The target is a cupin domain-containing protein from an Actinomycetes bacterium.

Target sequence: MTSYRLVDAADFEGRRKPVARELGARAVKLNQFDSQPGQGGHEHDERESGQEEVYVALRGSGVLRVDGEEVPLEPGRYVLVEPEATRQVVAGPEGLSYAVVGAVVESGS

Starting nanobody, numbered sequentially along the chain: QVQLAESGGGLVQAGGSLRLSCAASGRTSSLVAMGWFRQAPGKERDFVAGILVGSTLRYYADSVKGRFTITRDNYKNTLYLQMDSLKPEDTAVYYCKGYRVINPDGDTDDVWGQGTLVTVSS

Here is the predicted structure of the unmutated complex.
């Protein structure tokens, strides 16, 4: 019995790596995505889940579109997106590896 | 299908300028990103500059920032690379590359031009 669990990105196959799910996290969501150049994720929001999300570039570069505005994504930049905002990530010309960390926003914050 | 054709390479003295062109033809509406890569003798192809179609963002390798400018003419479906303050280290074959959508899931694949040689003499 241990007080921690781990996975490596190499343990996953495919573009989407459901890291928090594989770890068995109960409160925090975390997915890693390894996108080909020009590849876009789905445009969506998190209204139904109520989750705020932080977008983090790990390698490469790209763009995060939020409600029609372009926000450059690159290592060292962190972007918080509110649940109701429509968002989409598109990988830049060299590809993009990024993570999305989410948690439910408590009412009255 | 998409075809890419580069032009504008040549011999230039250090400190000089060249403008490369990459004309895209065929199903160009499938292109989602374009860029320039270069390959010096005995080396891998290295990224130089790139764009995402429909974006105002421009991407540059650190070695060319401030000296090279990438632009695209949507009417002509032509990607340009303006190369200023050229150095002997910029000598390479320059390749235009496109990324095109190949299925509804948004997967992409590569399309390359034939290359155009740039030689910068000291």
């Amino acid at each position: 019995m241990t007080s921690y669990r781990l996975v490596d990105a190499a343990d996953f196959e495919g573009r989407r790596k459901p890291v928090a799910r594989e770890l068995g996290a109960r409160a925090v969501k975390l997915n890693q995505f390894d996108s080909q150049p020009g590849q876009g994720g789905h445009e969506h929001d998190e209204r139904e889940s109520g989750q705020e999300e932080v977008y983090v570039a790990l390698r490469g570069s790209g763009v995060l579109r939020v409600d029609g505005e372009e926000v450059p994504l690159e290592p060292g930049r962190y972007v918080l997106v509110e649940p109701e905002a429509t968002r989409q990530v598109v990988a830049g010309p060299e590809g993009l590896s990024y993570a999305v960390v989410g948690a439910v926003v408590e009412s009255g914050s | 299908q998409v075809q890419l054709a580069e032009s504008g390479g040549g011999l230039v003295q250090a400190g000089g300028s060249l403008r490369l062109s990459c004309a895209a033809s065929g199903r160009t509406s499938s292109l989602v990103a374009m860029g320039w890569f270069r390959q010096a003798p005995g080396k891998e192809r290295d990224f130089v500059a790139g764009i995402l179609v429909g974006s105002t963002l421009r991407y540059y390798a650190d070695s060319v920032k401030g000296r090279f400018t990438i632009t695209r003419d949507n009417y002509k479906n032509t990607l340009y690379l303006q190369m200023d303050s050229l150095k002997p280290e910029d000598t390479a074959v320059y390749y235009c590359k496109g990324y095109r959508v190949i299925n509804p899931d948004g997967d992409t694949d590569d399309v390359w031009g034939q290359g155009t040689l740039v030689t910068v003499s000291s």

All structures and changes in binding here are predicted, not measured.

L57V lowers predicted affinity relative to the starting design. The binder's L57, in CDR2, rests against the target's V63 and P72, and the shorter valine reaches only V63. Losing the hydrophobic contact with the proline probably explains the drop.

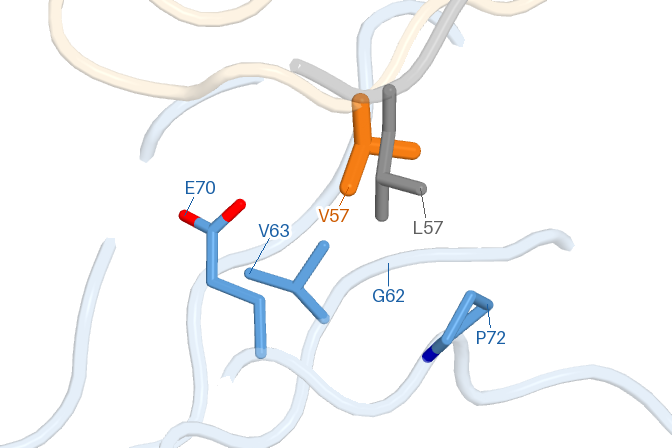
L57V beside target G62, V63, E70 and P72, with the old side chain gray, the new one orange and target residues blue. Only one of the repeated predictions is pictured each time, with dashes for its possible hydrogen bonds; the description keeps to bonds found in a majority of the models.

I51V/L52G/G54R/L57F is predicted to make a far looser binder, one the model cannot place reliably. Glycine removes the CDR2 leucine that covered target V90, A91 and G92. That is a plausible cause, but the other mutations could contribute.

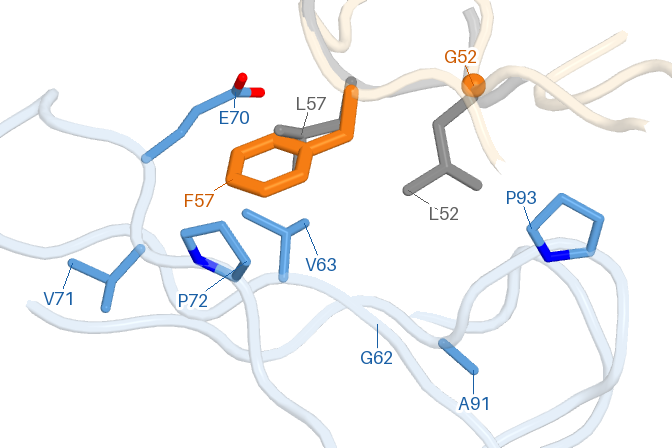
L57F and L52G overlaid on the earlier pose, near target V63, P72 and A91.

Relative to the start, A33N/L52F/Y59Q/Y99L makes a much poorer binder in the model, with no dependable pose. Both tyrosines, Y59 in CDR2 and Y99 in CDR3, had leaned on target P93 and hydrogen bonded to the target's backbone. Their replacements lack the flat rings that suit a proline, though the blame can't be divided.

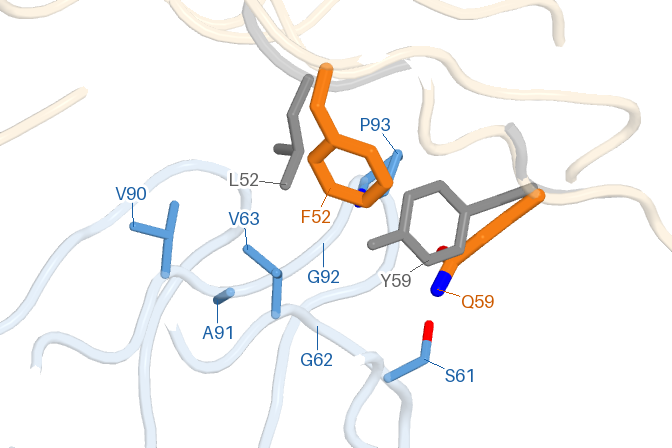
L52F and Y59Q overlaid on the earlier pose, near target S61, V90 and P93.

With G54N, predicted binding improves. The CDR2 glycine only grazed target R65 and E70, whereas the asparagine makes a backbone hydrogen bond to R65. It may also steady the loop, since asparagine suits many of the turns that glycine does. This variant becomes the working design.

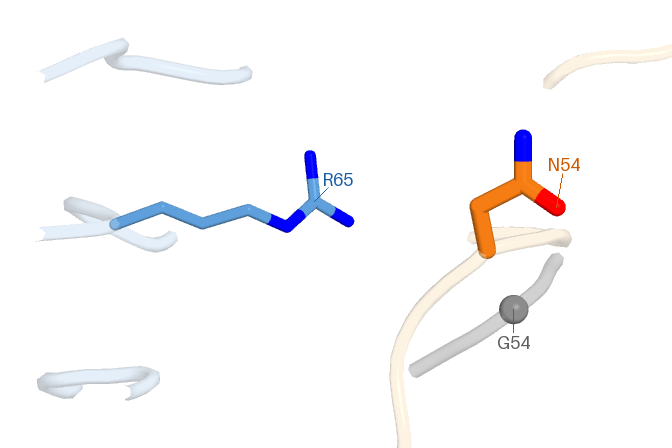
G54N beside target R65.

L57S/Y99Q/G106A/D107G sharply diminishes predicted affinity versus the working design, and the binder's placement becomes uncertain. Positions 106 and 107 had little contact to lose. The likelier costs are polar side chains replacing L57, against target V63 and P72, and Y99, against target P37.

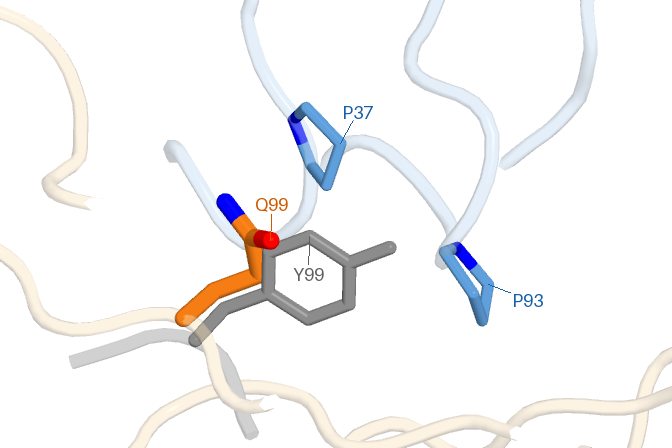
Y99Q beside target P37 and P93.

L57Y is expected to loosen binding. The tyrosine keeps target V63 and P72 and reaches E70 too, but a hydrogen bond from the binder's T56 to E70 disappears. The ring may be crowding its neighbor. With both a smaller and a larger residue faring worse, leucine looks well sized here.

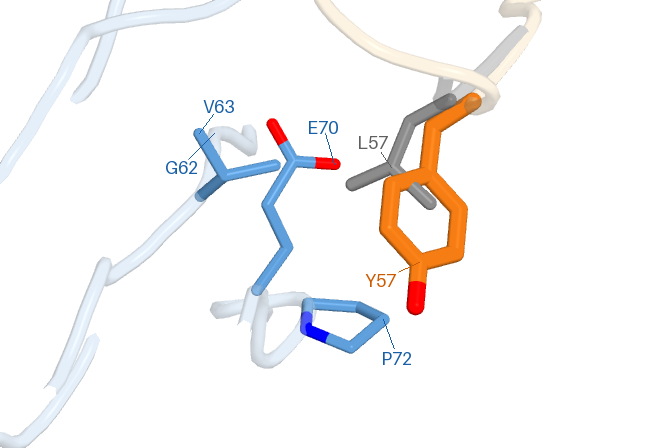
L57Y beside target V63, E70 and P72.

Against the working design, S30T/A33V/L52I/D107E makes a better predicted binder. In CDR1, V33 meets target P37, G38 and P93, where alanine only skimmed G38. I52 trades target A91 for the more hydrophobic V63 while keeping V90 and G92. T30 and E107 contribute little contact, and the binder's Y99 and T108 lose hydrogen bonds to target P93 and Q36. Closer nonpolar packing may outweigh those losses, and all four mutations carry forward.

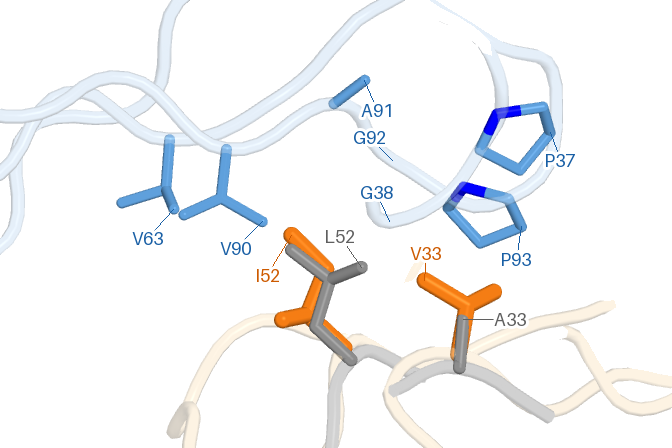
L52I and A33V among target P37, G38, V63, V90 and P93.

With V33M/G50L/Y59D/G106S, predicted binding worsens greatly and no convincing complex forms. The variant adds bulk at binder positions 33 and 50, both close to target P93, and swaps the Y59 ring on that same proline for a negative charge. Any of these could spoil the fit.

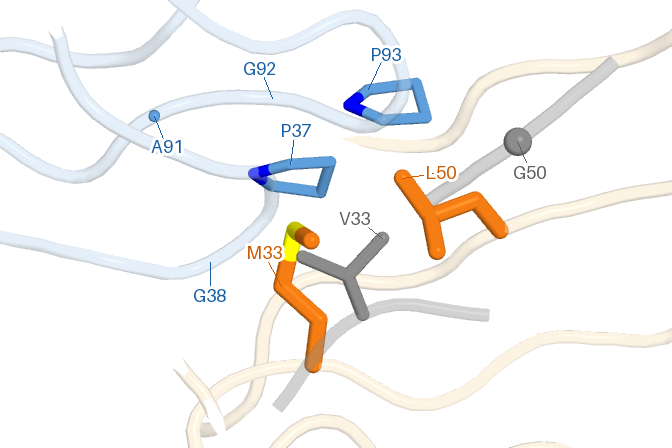
V33M and G50L near target P37, G38 and P93.

I51D/I52L/L57F/T108M leaves predicted affinity far below the working design's. L52 keeps the isoleucine's partners, and D51 stays at the fringe. F57 repeats what tyrosine did, reaching target E70 while the binder's T56 loses a hydrogen bond to it. M108 gives up a bond to the backbone of target P37 and touches G38. Those losses may matter, but they don't clearly account for so large a fall.

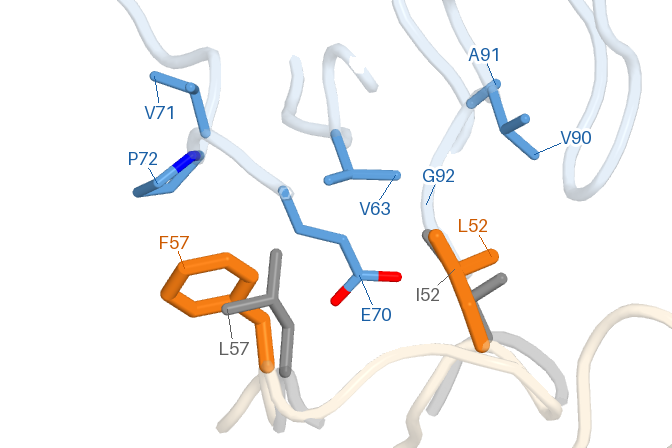
I52L and L57F near target V63, E70, P72 and V90.

Y59M/Y99M is predicted to give a much looser binder, without a settled pose. Y59 had lain along target S61, G62 and P93, bonding to the G62 backbone, while Y99 sat against target P37. Methionine is hydrophobic but has neither ring nor hydroxyl, so at least one of these sites seems to need more than a greasy side chain.

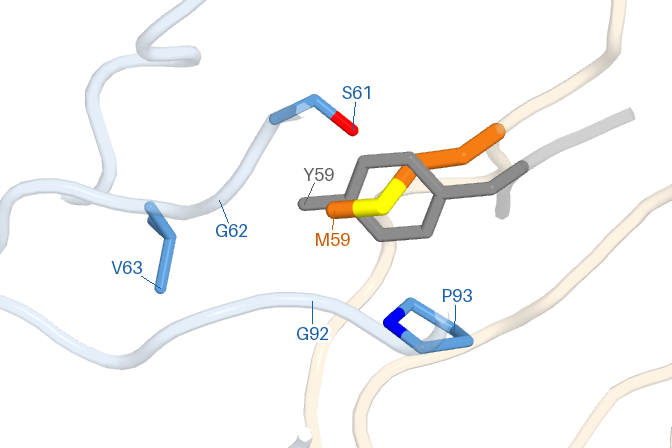
Y59M beside target S61, G62 and P93.

Compared with the working design, V33A makes a roughly equivalent binder in the model. Alanine gives up the valine's packing on target P37, G38 and P93, but the binder's Y99 regains its contact and hydrogen bond with P93, and I52 picks up target A91. These shifts may compensate, and they caution against crediting V33 alone for the earlier gain. The working design keeps valine.

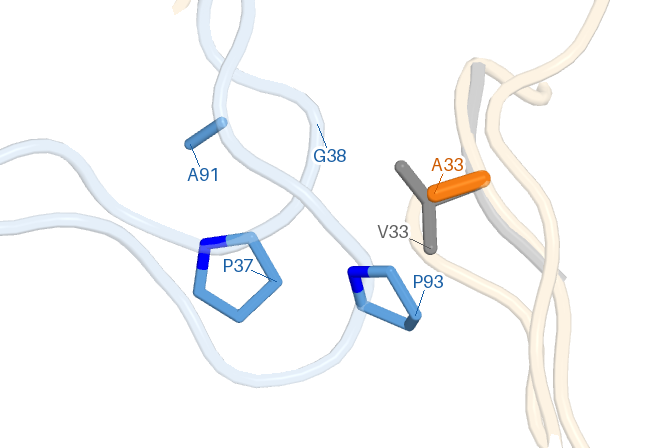
V33A beside target P37, G38 and P93.

With V53G, computed binding worsens. The CDR2 valine hardly reached target R65, while glycine makes a backbone hydrogen bond to it, and the binder's Y99 bonds to target P93 again. The contacts don't explain the decline, though a floppier loop might.

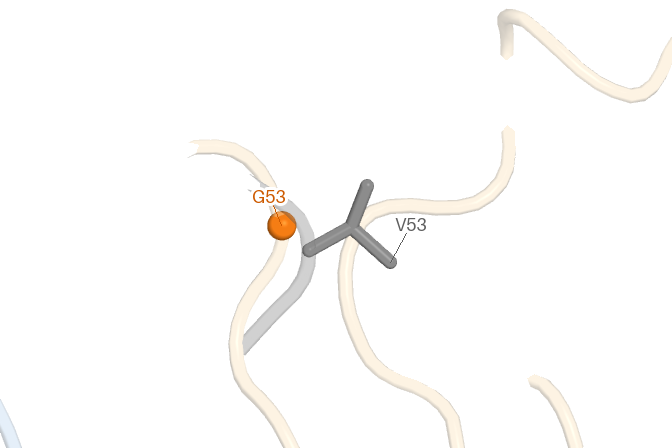
V53G, with no target residue close enough to draw.

G50T/I51L/I52V/N54R greatly reduces predicted affinity, and the binder docks differently. Position 52 leaves target V63, V90 and G92 for V104 and E106, while T50 bonds to the backbone of target R47 and touches E48. So many changes in CDR2 may undo its fit to the original strands.

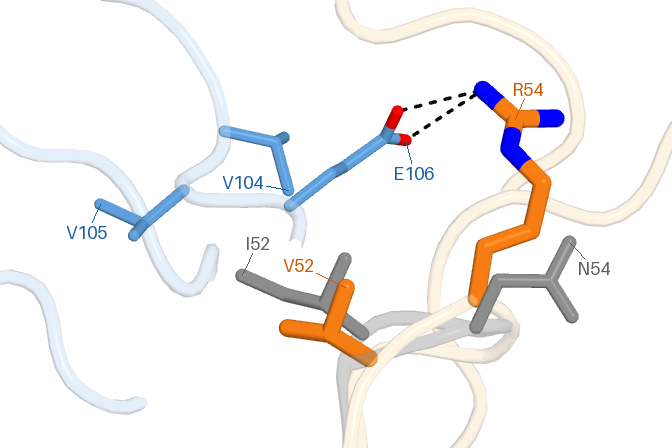
I52V and N54R near target V104, V105 and E106, with the old binder overlaid on the new pose.

I52M/Y99L is expected to bind far more loosely, and the model finds no trustworthy pose. A long, flexible side chain replaces the compact isoleucine on target V63, V90 and G92, and the ring against target P37 is gone. Both substitutes are hydrophobic, which suggests that shape matters at one site or both.

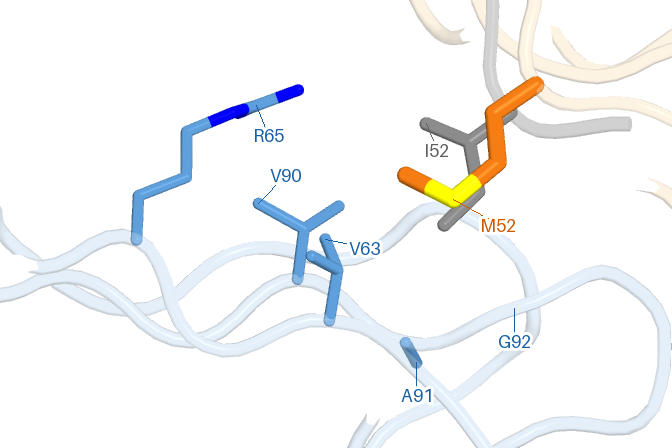
I52M near target V63, V90 and G92.

Relative to the working design, V32I/I51D/Y99F/T108A makes about as good a predicted binder. I32 still touches target G38 and F99 still touches P37, suggesting that the ring at 99 matters more than its hydroxyl. D51 remains peripheral. A108 trades the bond to target P37 for contact with Q39, and the binder's V33 leaves G38, but its V101 and P104 now reach target G38 and G41. None of these mutations is kept.

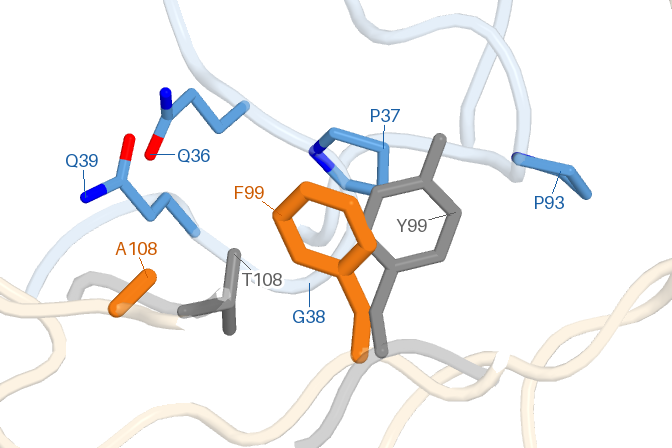
T108A and Y99F near target P37, G38, Q39 and P93.

With V32A/G50S/Y59F/G106S, predicted binding deteriorates badly and the pose is unresolved. Phenylalanine keeps the ring at 59 but cannot hydrogen bond to the backbone of target G62. That may matter, although A32 also offers less to target G38, and S50 adds a side chain near target P93.

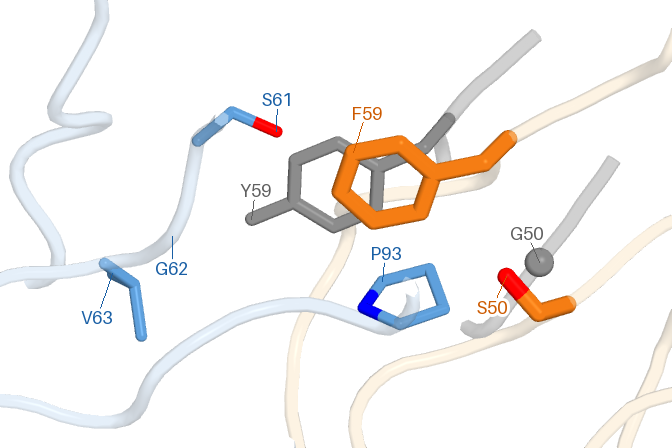
Y59F and G50S near target S61, G62 and P93.

V33Y cuts predicted affinity steeply, leaving no credible pose. Valine fits among target P37, G38 and P93, and alanine is tolerated there, so the tyrosine ring is probably too big for the space.

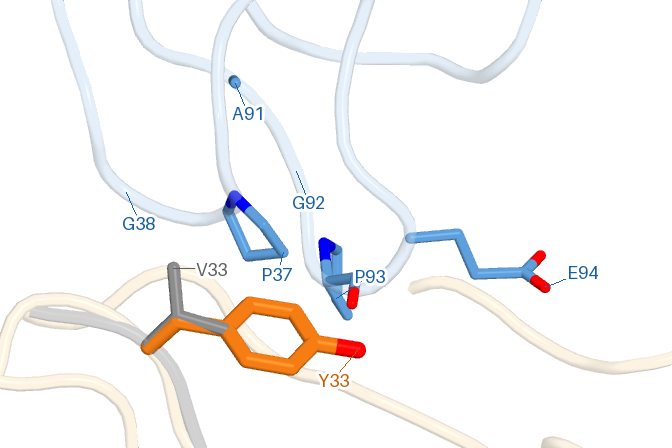
V33Y overlaid on the earlier pose, near target P37, G38 and P93.

S55T/T108Q is predicted to make a tighter binder. Each position loses a hydrogen bond: T55 only brushes target E70, and Q108 leaves the backbone of target P37 to lie against Q39. The binder's V33 also slips off G38. In return, CDR3 engages more widely, with V101 on target G38, P104 on target H42 and D105 hydrogen bonded to that histidine. This broader contact may explain the gain, and both mutations join the working design.

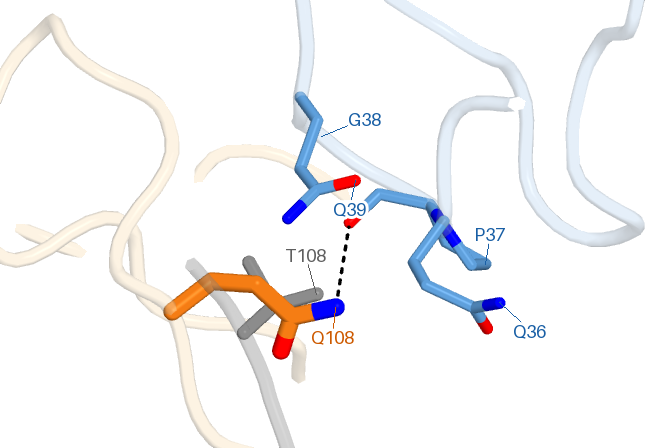
T108Q beside target Q36, P37, G38 and Q39.

Against the new working design, G50R/Y59D/V101M/P104R makes a far poorer predicted binder, with no reliable placement. It puts charges at binder positions 50 and 59, next to target P93, and replaces the CDR3 residues touching target G38 and H42. The effects can't be separated.

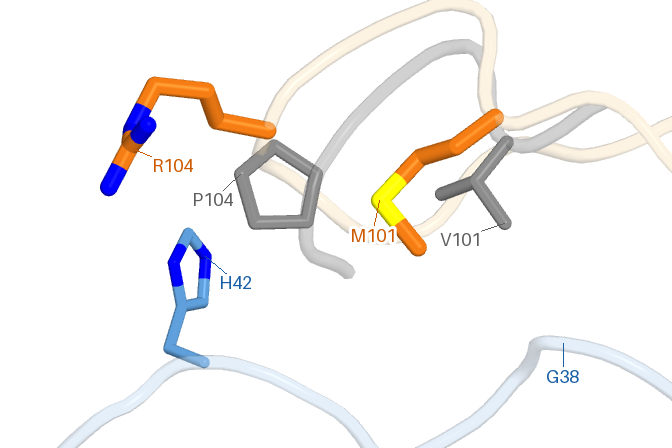
P104R and V101M overlaid on the earlier pose, near target G38 and H42.

The best design overall is the working design, carrying S30T/A33V/L52I/G54N/S55T/D107E/T108Q. It has a confidently modelled interface and is predicted to bind far better than the start.

Final sequence: QVQLAESGGGLVQAGGSLRLSCAASGRTSTLVVMGWFRQAPGKERDFVAGIIVNTTLRYYADSVKGRFTITRDNYKNTLYLQMDSLKPEDTAVYYCKGYRVINPDGEQDDVWGQGTLVTVSS

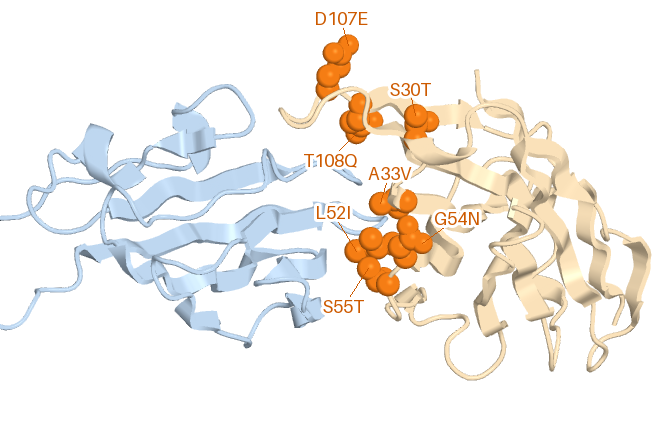
The final complex, with the target pale blue, the binder pale orange and side chains that differ from the start as orange spheres.

The predictions favor a binder that covers the target's strands with medium-sized aliphatic side chains from CDR2: isoleucine or leucine at 52 over target V90 and G92, and leucine at 57 over target V63 and P72. The binder's T56 supplies hydrogen bonds to target E70. Asparagine is preferred to glycine at 54, and valine to glycine at 53.

Around target P37 and P93, they favor aromatic rings. The binder's framework F47 lies on P93, as does Y59, which also bonds to the backbone of target G62. Position 99 sits against P37 and appears to accept tyrosine or phenylalanine. Position 33 should stay small, as alanine or valine. In the best design, CDR3 extends the interface along target G38, Q39 and H42 through V101, P104, D105, G106 and Q108.

The clearest things to avoid are tyrosine at 33, valine or tyrosine at 57, and glycine at 53, each tested alone. Every variant that replaces G50 or Y59, or removes the ring at 99, is also predicted to bind far worse, though always alongside other mutations. An extra hydrogen bond is no guarantee of a gain, and the predictions seem to reward side chains that fit without disturbing their neighbors.